The target is a TerB family tellurite resistance protein from a Myxococcales bacterium.

Target sequence: MTDATQSSGGLTPEVIDVFARGLYHLANVDGIDAREERLIQEFLEETGSDLTLEALKGSAFSPVEAAMVLETSHIRRVFVKAAVAMVRADGVYSDAERHAIGELADAFDMSNAEFGDIEQEAARVSLD

Starting nanobody, numbered sequentially along the chain: EVQLVESGGGLVQAGGSLRLSCVASGIIRRLGLYAWYRQPPGNERDWVATILWMTGDYADSVKGRFTVSRDNAKNTLYLQMNSLEPEDTATYYCWDFARNIWGQGTLVTVSS

Structure prediction before any mutation:
Amino acid sequence: MTDATQSSGGLTPEVIDVFARGLYHLANVDGIDAREERLIQEFLEETGSDLTLEALKGSAFSPVEAAMVLETSHIRRVFVKAAVAMVRADGVYSDAERHAIGELADAFDMSNAEFGDIEQEAARVSLD
Amino acid sequence: EVQLVESGGGLVQAGGSLRLSCVASGIIRRLGLYAWYRQPPGNERDWVATILWMTGDYADSVKGRFTVSRDNAKNTLYLQMNSLEPEDTATYYCWDFARNIWGQGTLVTVSS
């Protein structure tokens, strides 16, 4: 499938791996809850990832590493927005969670205004 | 295997609206990551919008005019396109990024 290798904005398995590790570690800032675990488990299954939740618990995550793998602004934006939506799904968006996601946004070279806009957009999302 | 089938394209006057559909065969992926791309005549495919879970994000050129959404009960992604311009003329594709599967495309032509 020659067209399948054209990467004009497509995601790679490495990007899926960074998404999974990042979502887990951001959810676990205040201790991951069952709803967040379920969302991450479903992400792994739907993306066809070989990673397990157990492997994610033992994995590392770094905003700098994420910025090196997630090179385009639209991938960076969707990651930050999804992270905010996920941590809000348990009903509480803590200062610790916001700080951790904010550090990721900083590593992605997002302005405070852009991050604030993403947070407002994510607040309108229902994950059902 | 999953297949994606786009529909809803056609000829529309500038300023008009269209709603594209992308129907996925197989089990719905309510938490999957999907995208819309477009290929203008004689050009490369350009990113239009991404949806992860219910969270949509957009290229600057379409922000405010286009909305991506999904109906998991119907196994369908949507792209609502408003205030269409001739520059929006393209074949529109939906894409399942995890499986690297593209639909066949649906042609949108926006006339002056």

All structures and outcomes here are computed predictions, and none has been measured in an assay.

## Step 1: L31F/D57S

The binder substitutions L31F/D57S are predicted to destabilize the complex. Originally, L31 in CDR1 only grazes target E46, while D57 in CDR2 forms salt bridges with target R77 and K81. Serine cannot supply that negative charge, a plausible cost, but the variant has no reliable pose and either substitution could be responsible. Neither is kept.

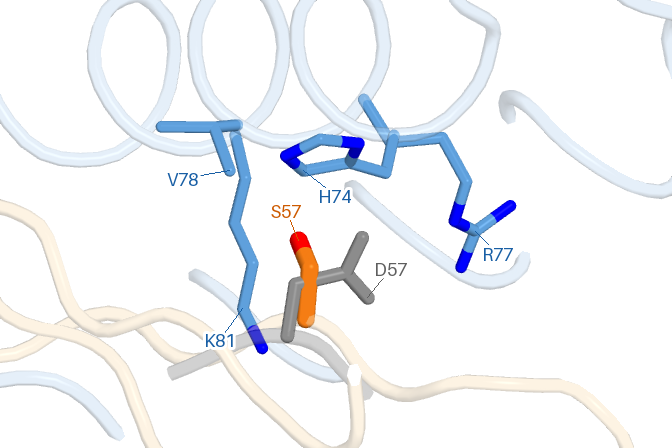
D57S near target R77 and K81, with the old side chain gray, the new one orange and target residues blue. Only one of the repeated predictions is pictured each time, with dashes for its possible hydrogen bonds; the discussion ignores those that don't recur across predictions.

## Step 2: R30N/M54I

With R30N/M54I, predicted stability stays about the same. In CDR1, asparagine gives up the arginine's salt bridge to target E42 and rests against target E46. In CDR2, I54 meets target V125 and L127, which methionine only brushed. The pose shifts, and gains and losses may offset each other. The starting design remains the best so far.

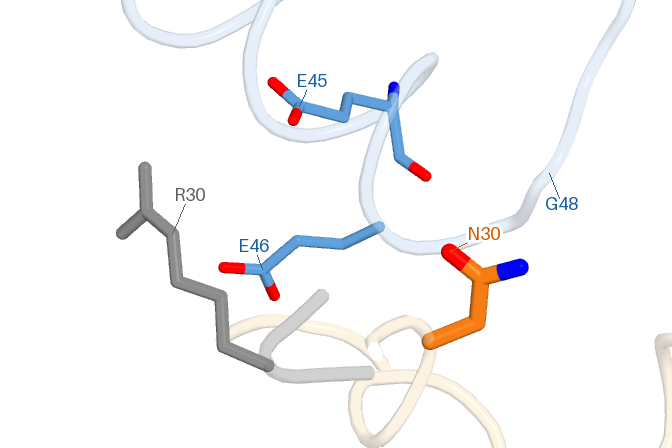
R30N near target E45 and E46, with the old binder laid onto the new pose.

## Step 3: L31K

L31K leaves the modelled stability essentially unchanged. Unlike leucine, the lysine forms a salt bridge with target E42, but the binder's R30 loses its own bridge to that glutamate. One positive partner seems simply to replace another, and the substitution is dropped.

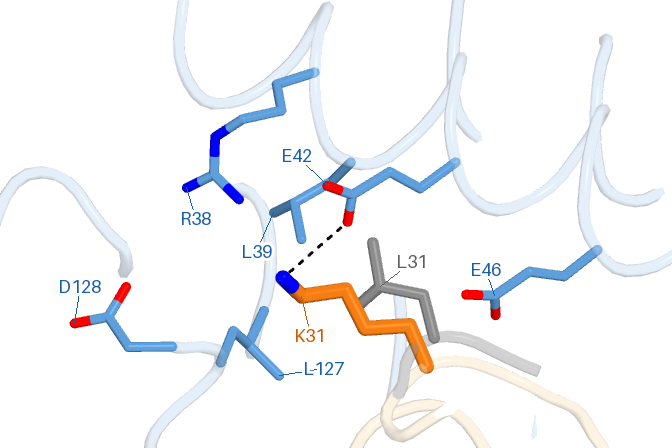
L31K near target L39, E42 and E46.

## Step 4: G32I/N100D

The pair G32I/N100D is predicted to be neutral. In CDR1, I32 trades the glycine's backbone hydrogen bond to target E46 for packing against that residue. In CDR3, D100 skims target S8, where asparagine had no lasting contact. Binder R99 gains a salt bridge to E46, yet there is no net benefit, and the pair is set aside.

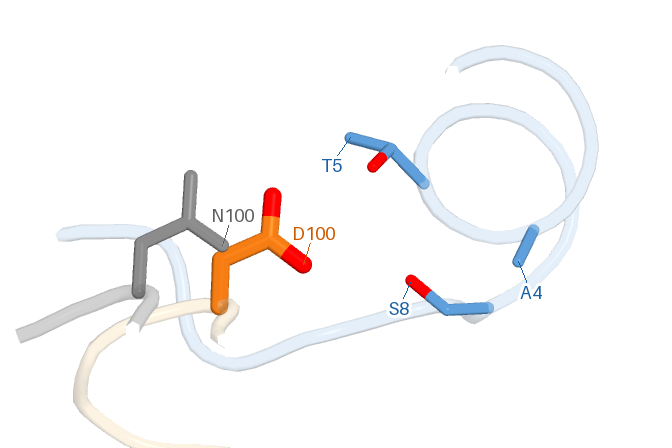
N100D near target A4, T5 and S8.

## Step 5: F97Y/A98L

F97Y/A98L, both in CDR3, make little difference to predicted stability. Y97 lies against target T5, whereas phenylalanine lay against the hydrophobic L11 and I16. Leucine extends the alanine's contact with target T47 to F43 and E46. As the pose shifts, binder L52 loses target F43 and W53 loses target L23, perhaps cancelling the gain. Neither substitution is retained.

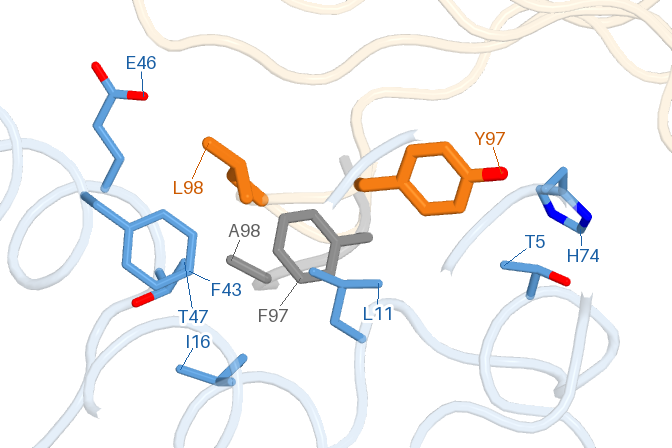
A98L and F97Y among target T5, L11, I16, F43, E46 and T47.

## Step 6: T55Y/W95L

No appreciable change in stability is predicted for T55Y/W95L. In CDR2, Y55 keeps the threonine's contacts with target K81 and V125, reaches A85 and A122, and hydrogen-bonds to the A122 backbone. In CDR3, the smaller L95 touches target G9 instead of G10 and L11. Again, binder L52 and W53 lose some hydrophobic packing, which may offset the tyrosine's reach. The starting design stands.

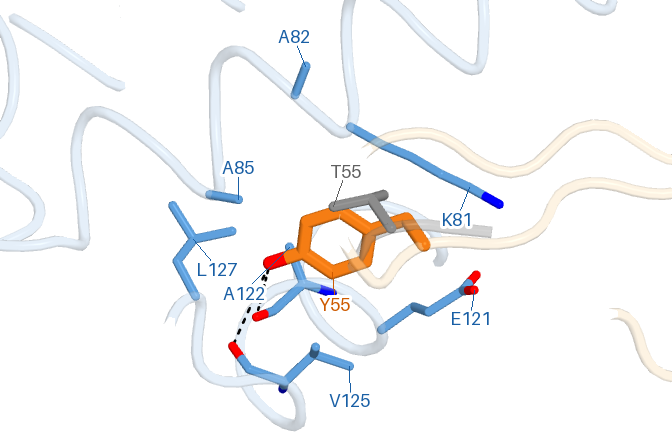
T55Y among target K81, A85, A122 and V125.

## Step 7: L52G/D57G

L52G/D57G is predicted to destabilize the complex severely and is discarded. These CDR2 glycines remove both the leucine that fits against target F19, F43 and A82 and the aspartate that pairs with target R77 and K81. They may also loosen the loop. With no dependable pose for the variant, these possible costs cannot be separated.

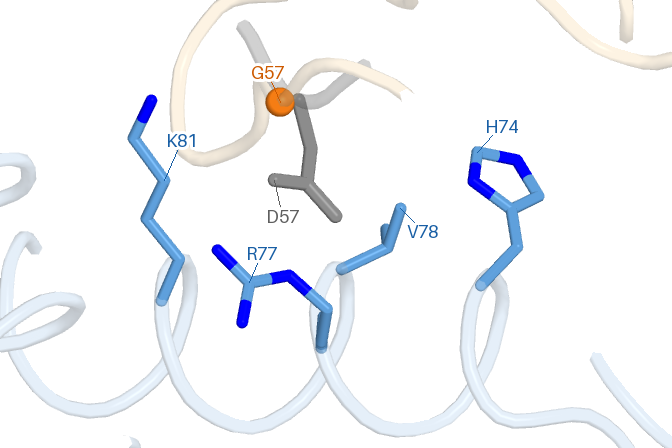
D57G near target H74, R77, V78 and K81.

## Step 8: T50L

Predicted stability is indifferent to T50L in CDR2. Leucine sits against target V78 just as threonine does, and finds no further partner. Extra hydrophobic bulk appears to add little here, so threonine stays.

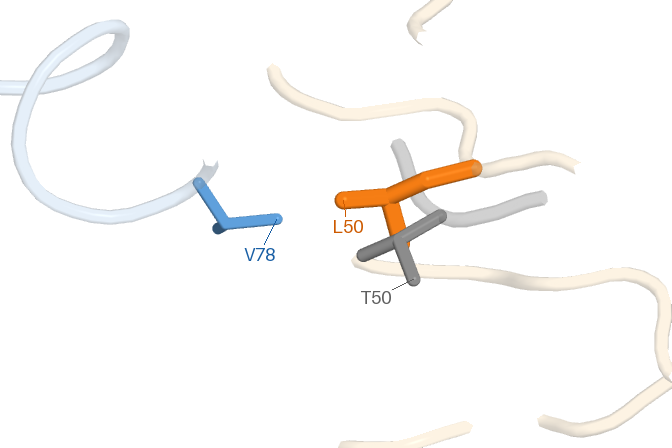
T50L beside target V78.

## Step 9: R29H/W95T

R29H/W95T has no clear effect on computed stability. Histidine loses the faint contact of CDR1's R29 with target E46, and threonine loses the tryptophan's packing against target G10 and L11. Binder F97, however, gains contact with G9 and G10 and a main-chain hydrogen bond with L11, which may compensate. The pair is not carried forward.

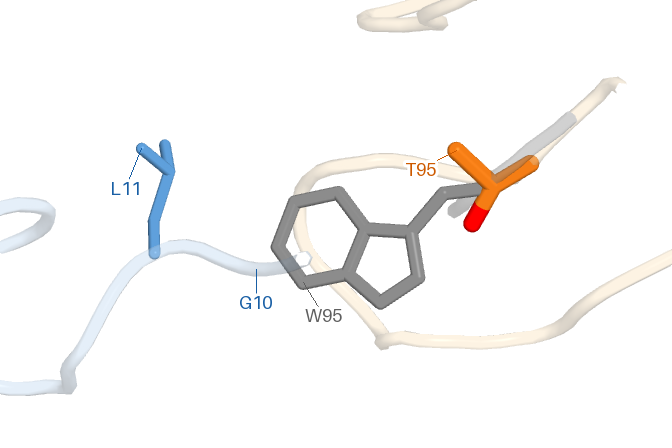
W95T near target G10 and L11.

## Step 10: L33F/T55V

L33F/T55V is predicted to stabilize the complex greatly. In CDR1, L33 had no persistent target contact, but phenylalanine reaches target L11, F19, F43 and V78. Valine, similar in size to threonine but nonpolar, keeps target K81 and exchanges V125 for A82. Binder W53 also gains a hydrogen bond to the backbone of target L39, and framework R70 a salt bridge to target E46.

An aromatic ring filling a hydrophobic site is an attractive explanation, although neither substitution is tested alone. Both enter the best design so far.

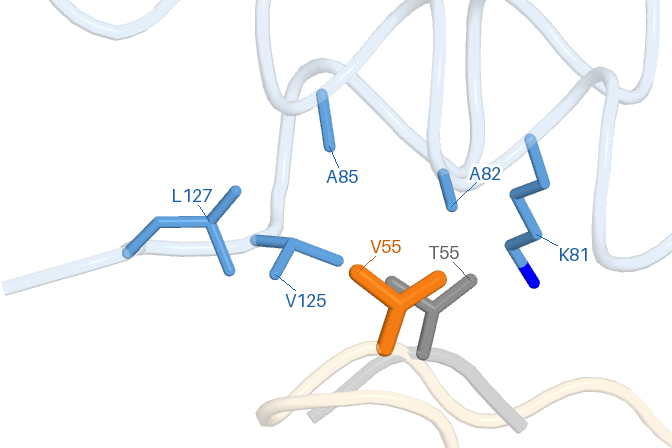
T55V near target K81, A82 and V125.

## Step 11: W95G/A98S

A large predicted destabilization follows W95G/A98S. The tryptophan's contacts with target G9 and G10 disappear, as does the alanine's with target T47. The pose shifts, and binder F33 loses target F19. Leucine and threonine were tolerated at position 95 in earlier pairs, so tryptophan itself may be dispensable; glycine's flexibility, the polar serine or the changed background could matter instead. Both substitutions are dropped.

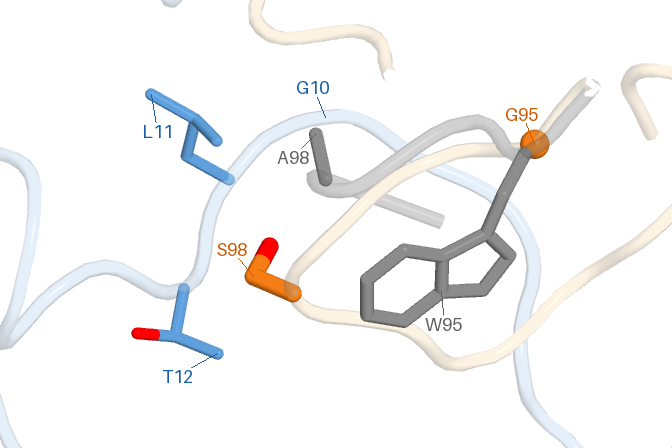
A98S and W95G near target G10, L11 and T12, with the old binder laid onto the new pose.

## Step 12: T50I/G56L

In CDR2, T50I/G56L is predicted to destabilize the complex strongly. I50 still meets target V78, and L56 keeps the glycine's backbone hydrogen bond to target K81 while adding contact with V125 and L127. Yet binder F33 loses target F19, and W53 loses target M86 and its hydrogen bond to L39. The added bulk may unseat these aromatic residues, and the pair is not adopted.

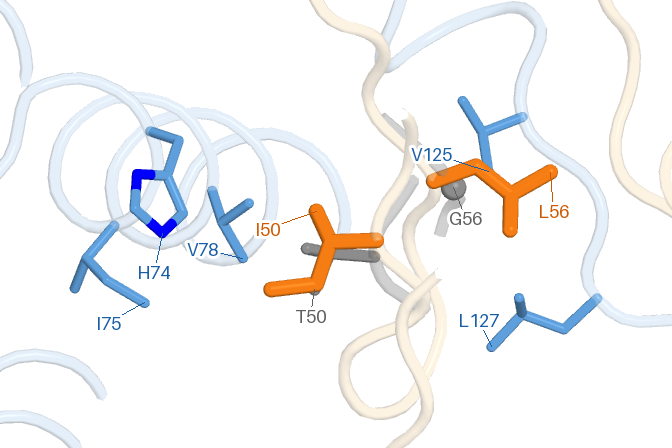
T50I and G56L near target V78, V125 and L127.

## Step 13: W53F

On its own, W53F is predicted to destabilize the complex sharply. The CDR2 tryptophan spans target L23, L39, F43, A82, M86 and L127 and hydrogen-bonds to the L39 backbone. Phenylalanine retains only L23, F43 and A82. Being smaller and lacking the indole NH, it apparently cannot satisfy this site, so tryptophan stays.

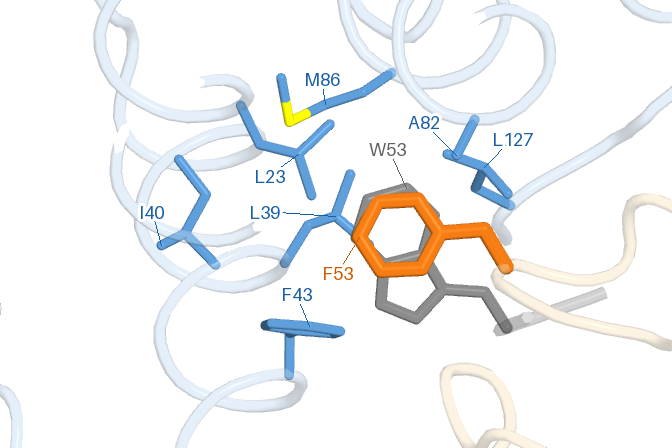
W53F among target L23, L39, F43, A82, M86 and L127.

## Step 14: R30N/F97Y

Together, R30N/F97Y are predicted to stabilize the complex. N30 replaces the arginine's salt bridge to target E42 with a hydrogen bond. Y97 preserves what phenylalanine does in this background, lying against target L11 and I75 with a main-chain hydrogen bond to L11. These contacts do not explain the gain. Each substitution appeared earlier in a neutral pair, so context may matter. Both join the best design so far.

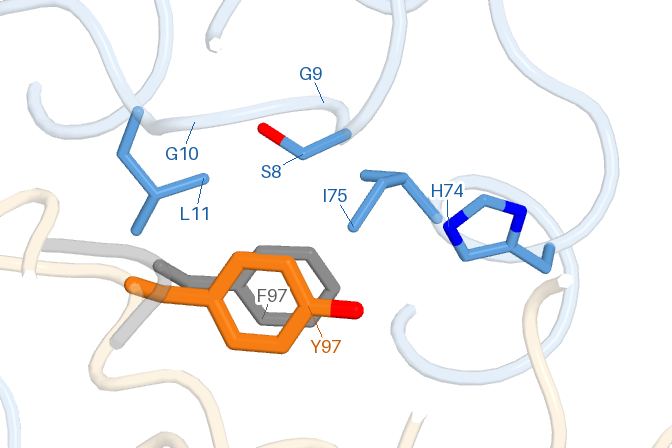
F97Y near target G10, L11 and I75.

## Step 15: M54D

M54D brings a further predicted stabilization and is carried forward. Like methionine, aspartate only brushes target V125, S126 and L127, so the contacts offer no explanation. A short, charged side chain may suit a position that is probably exposed to water.

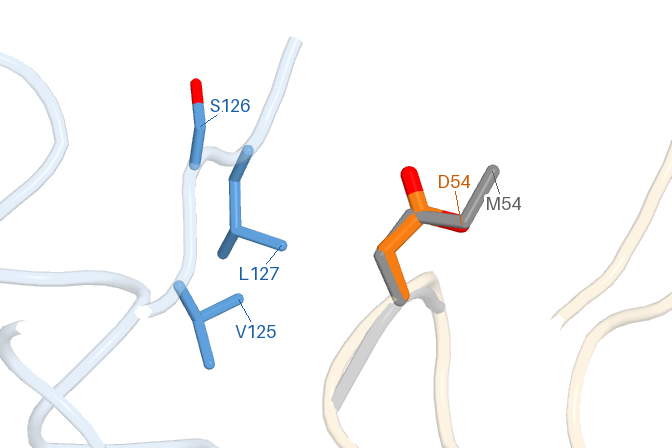
M54D near target V125, S126 and L127.

## Step 16: D57Y

The single substitution D57Y is predicted to destabilize the complex considerably. Tyrosine lies along target V78, K81 and A82 and hydrogen-bonds to the A82 backbone, but forfeits the salt bridges to R77 and K81. Binder L52 also loses target F19 and A82. The new packing seems a poor exchange for charge pairing, and aspartate is retained.

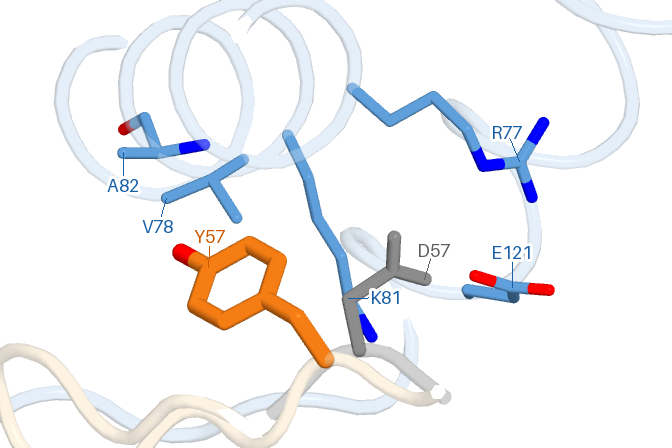
D57Y near target R77, V78, K81 and A82.

## Step 17: D57Q/A98Y

For D57Q/A98Y, the prediction is a less stable complex. Glutamine touches target R77 and V78 and hydrogen-bonds to K81, but cannot form salt bridges. Y98 adds target I16 and G48 to the alanine's contact with T47. Lost charge would fit every replacement tried at position 57, though the tyrosine may contribute. Neither is kept.

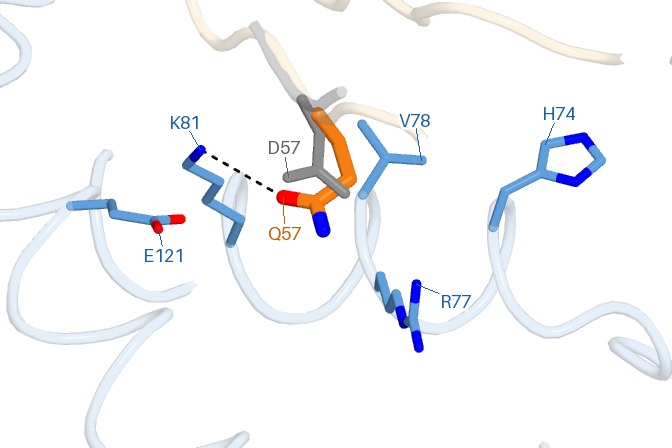
D57Q near target R77, V78 and K81.

## Step 18: N100Q

N100Q leaves predicted stability much as it is. The longer amide settles against target G10, which asparagine only skimmed, while binder W95 loses that contact. This looks like an even exchange, and the substitution is not retained.

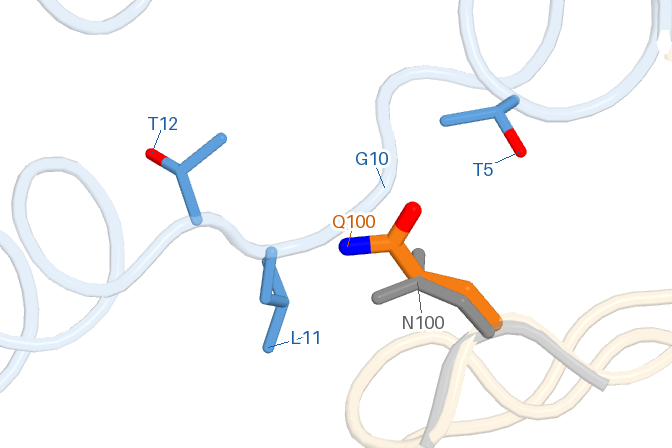
N100Q near target G10, L11 and T12.

## What the predictions favor

The best design overall carries R30N/L33F/M54D/T55V/F97Y and is predicted to form a far more stable complex than the starting nanobody, with a confidently modelled interface.

Final sequence: EVQLVESGGGLVQAGGSLRLSCVASGIIRNLGFYAWYRQPPGNERDWVATILWDVGDYADSVKGRFTVSRDNAKNTLYLQMNSLEPEDTATYYCWDYARNIWGQGTLVTVSS

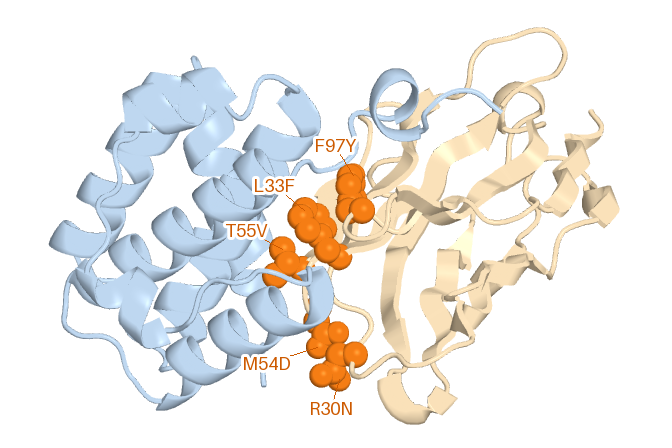
The whole final complex, with the target pale blue, the binder pale orange and the side chains that differ from the start as orange spheres.

The predictions favor a hydrophobic core on the target's helices: binder F33 against L11, F19, F43 and V78, binder L52 against F19, F43 and A82, and binder W53 against L23, L39 and M86. Position 53 appears to need tryptophan's size and hydrogen-bond donor. Beside this core, binder position 57 favors a negative charge facing target R77 and K81. Single substitutions directly support the choices at 53 and 57, while the case for F33 and L52 rests on pairs and contacts.

Around the edge, the favored binder has a compact, nonpolar V55, aspartate at 54, N30 near target E46 and an aromatic Y97 against target L11 and I75. Changes at 29, 31, 32 and 100 can be tolerated but show no benefit.

The predictions argue against shrinking W53, neutralizing D57, or introducing the pairs L52G/D57G, W95G/A98S and T50I/G56L. Added contacts appear to be worth little when they come at the expense of the hydrophobic core or the salt bridges beside it.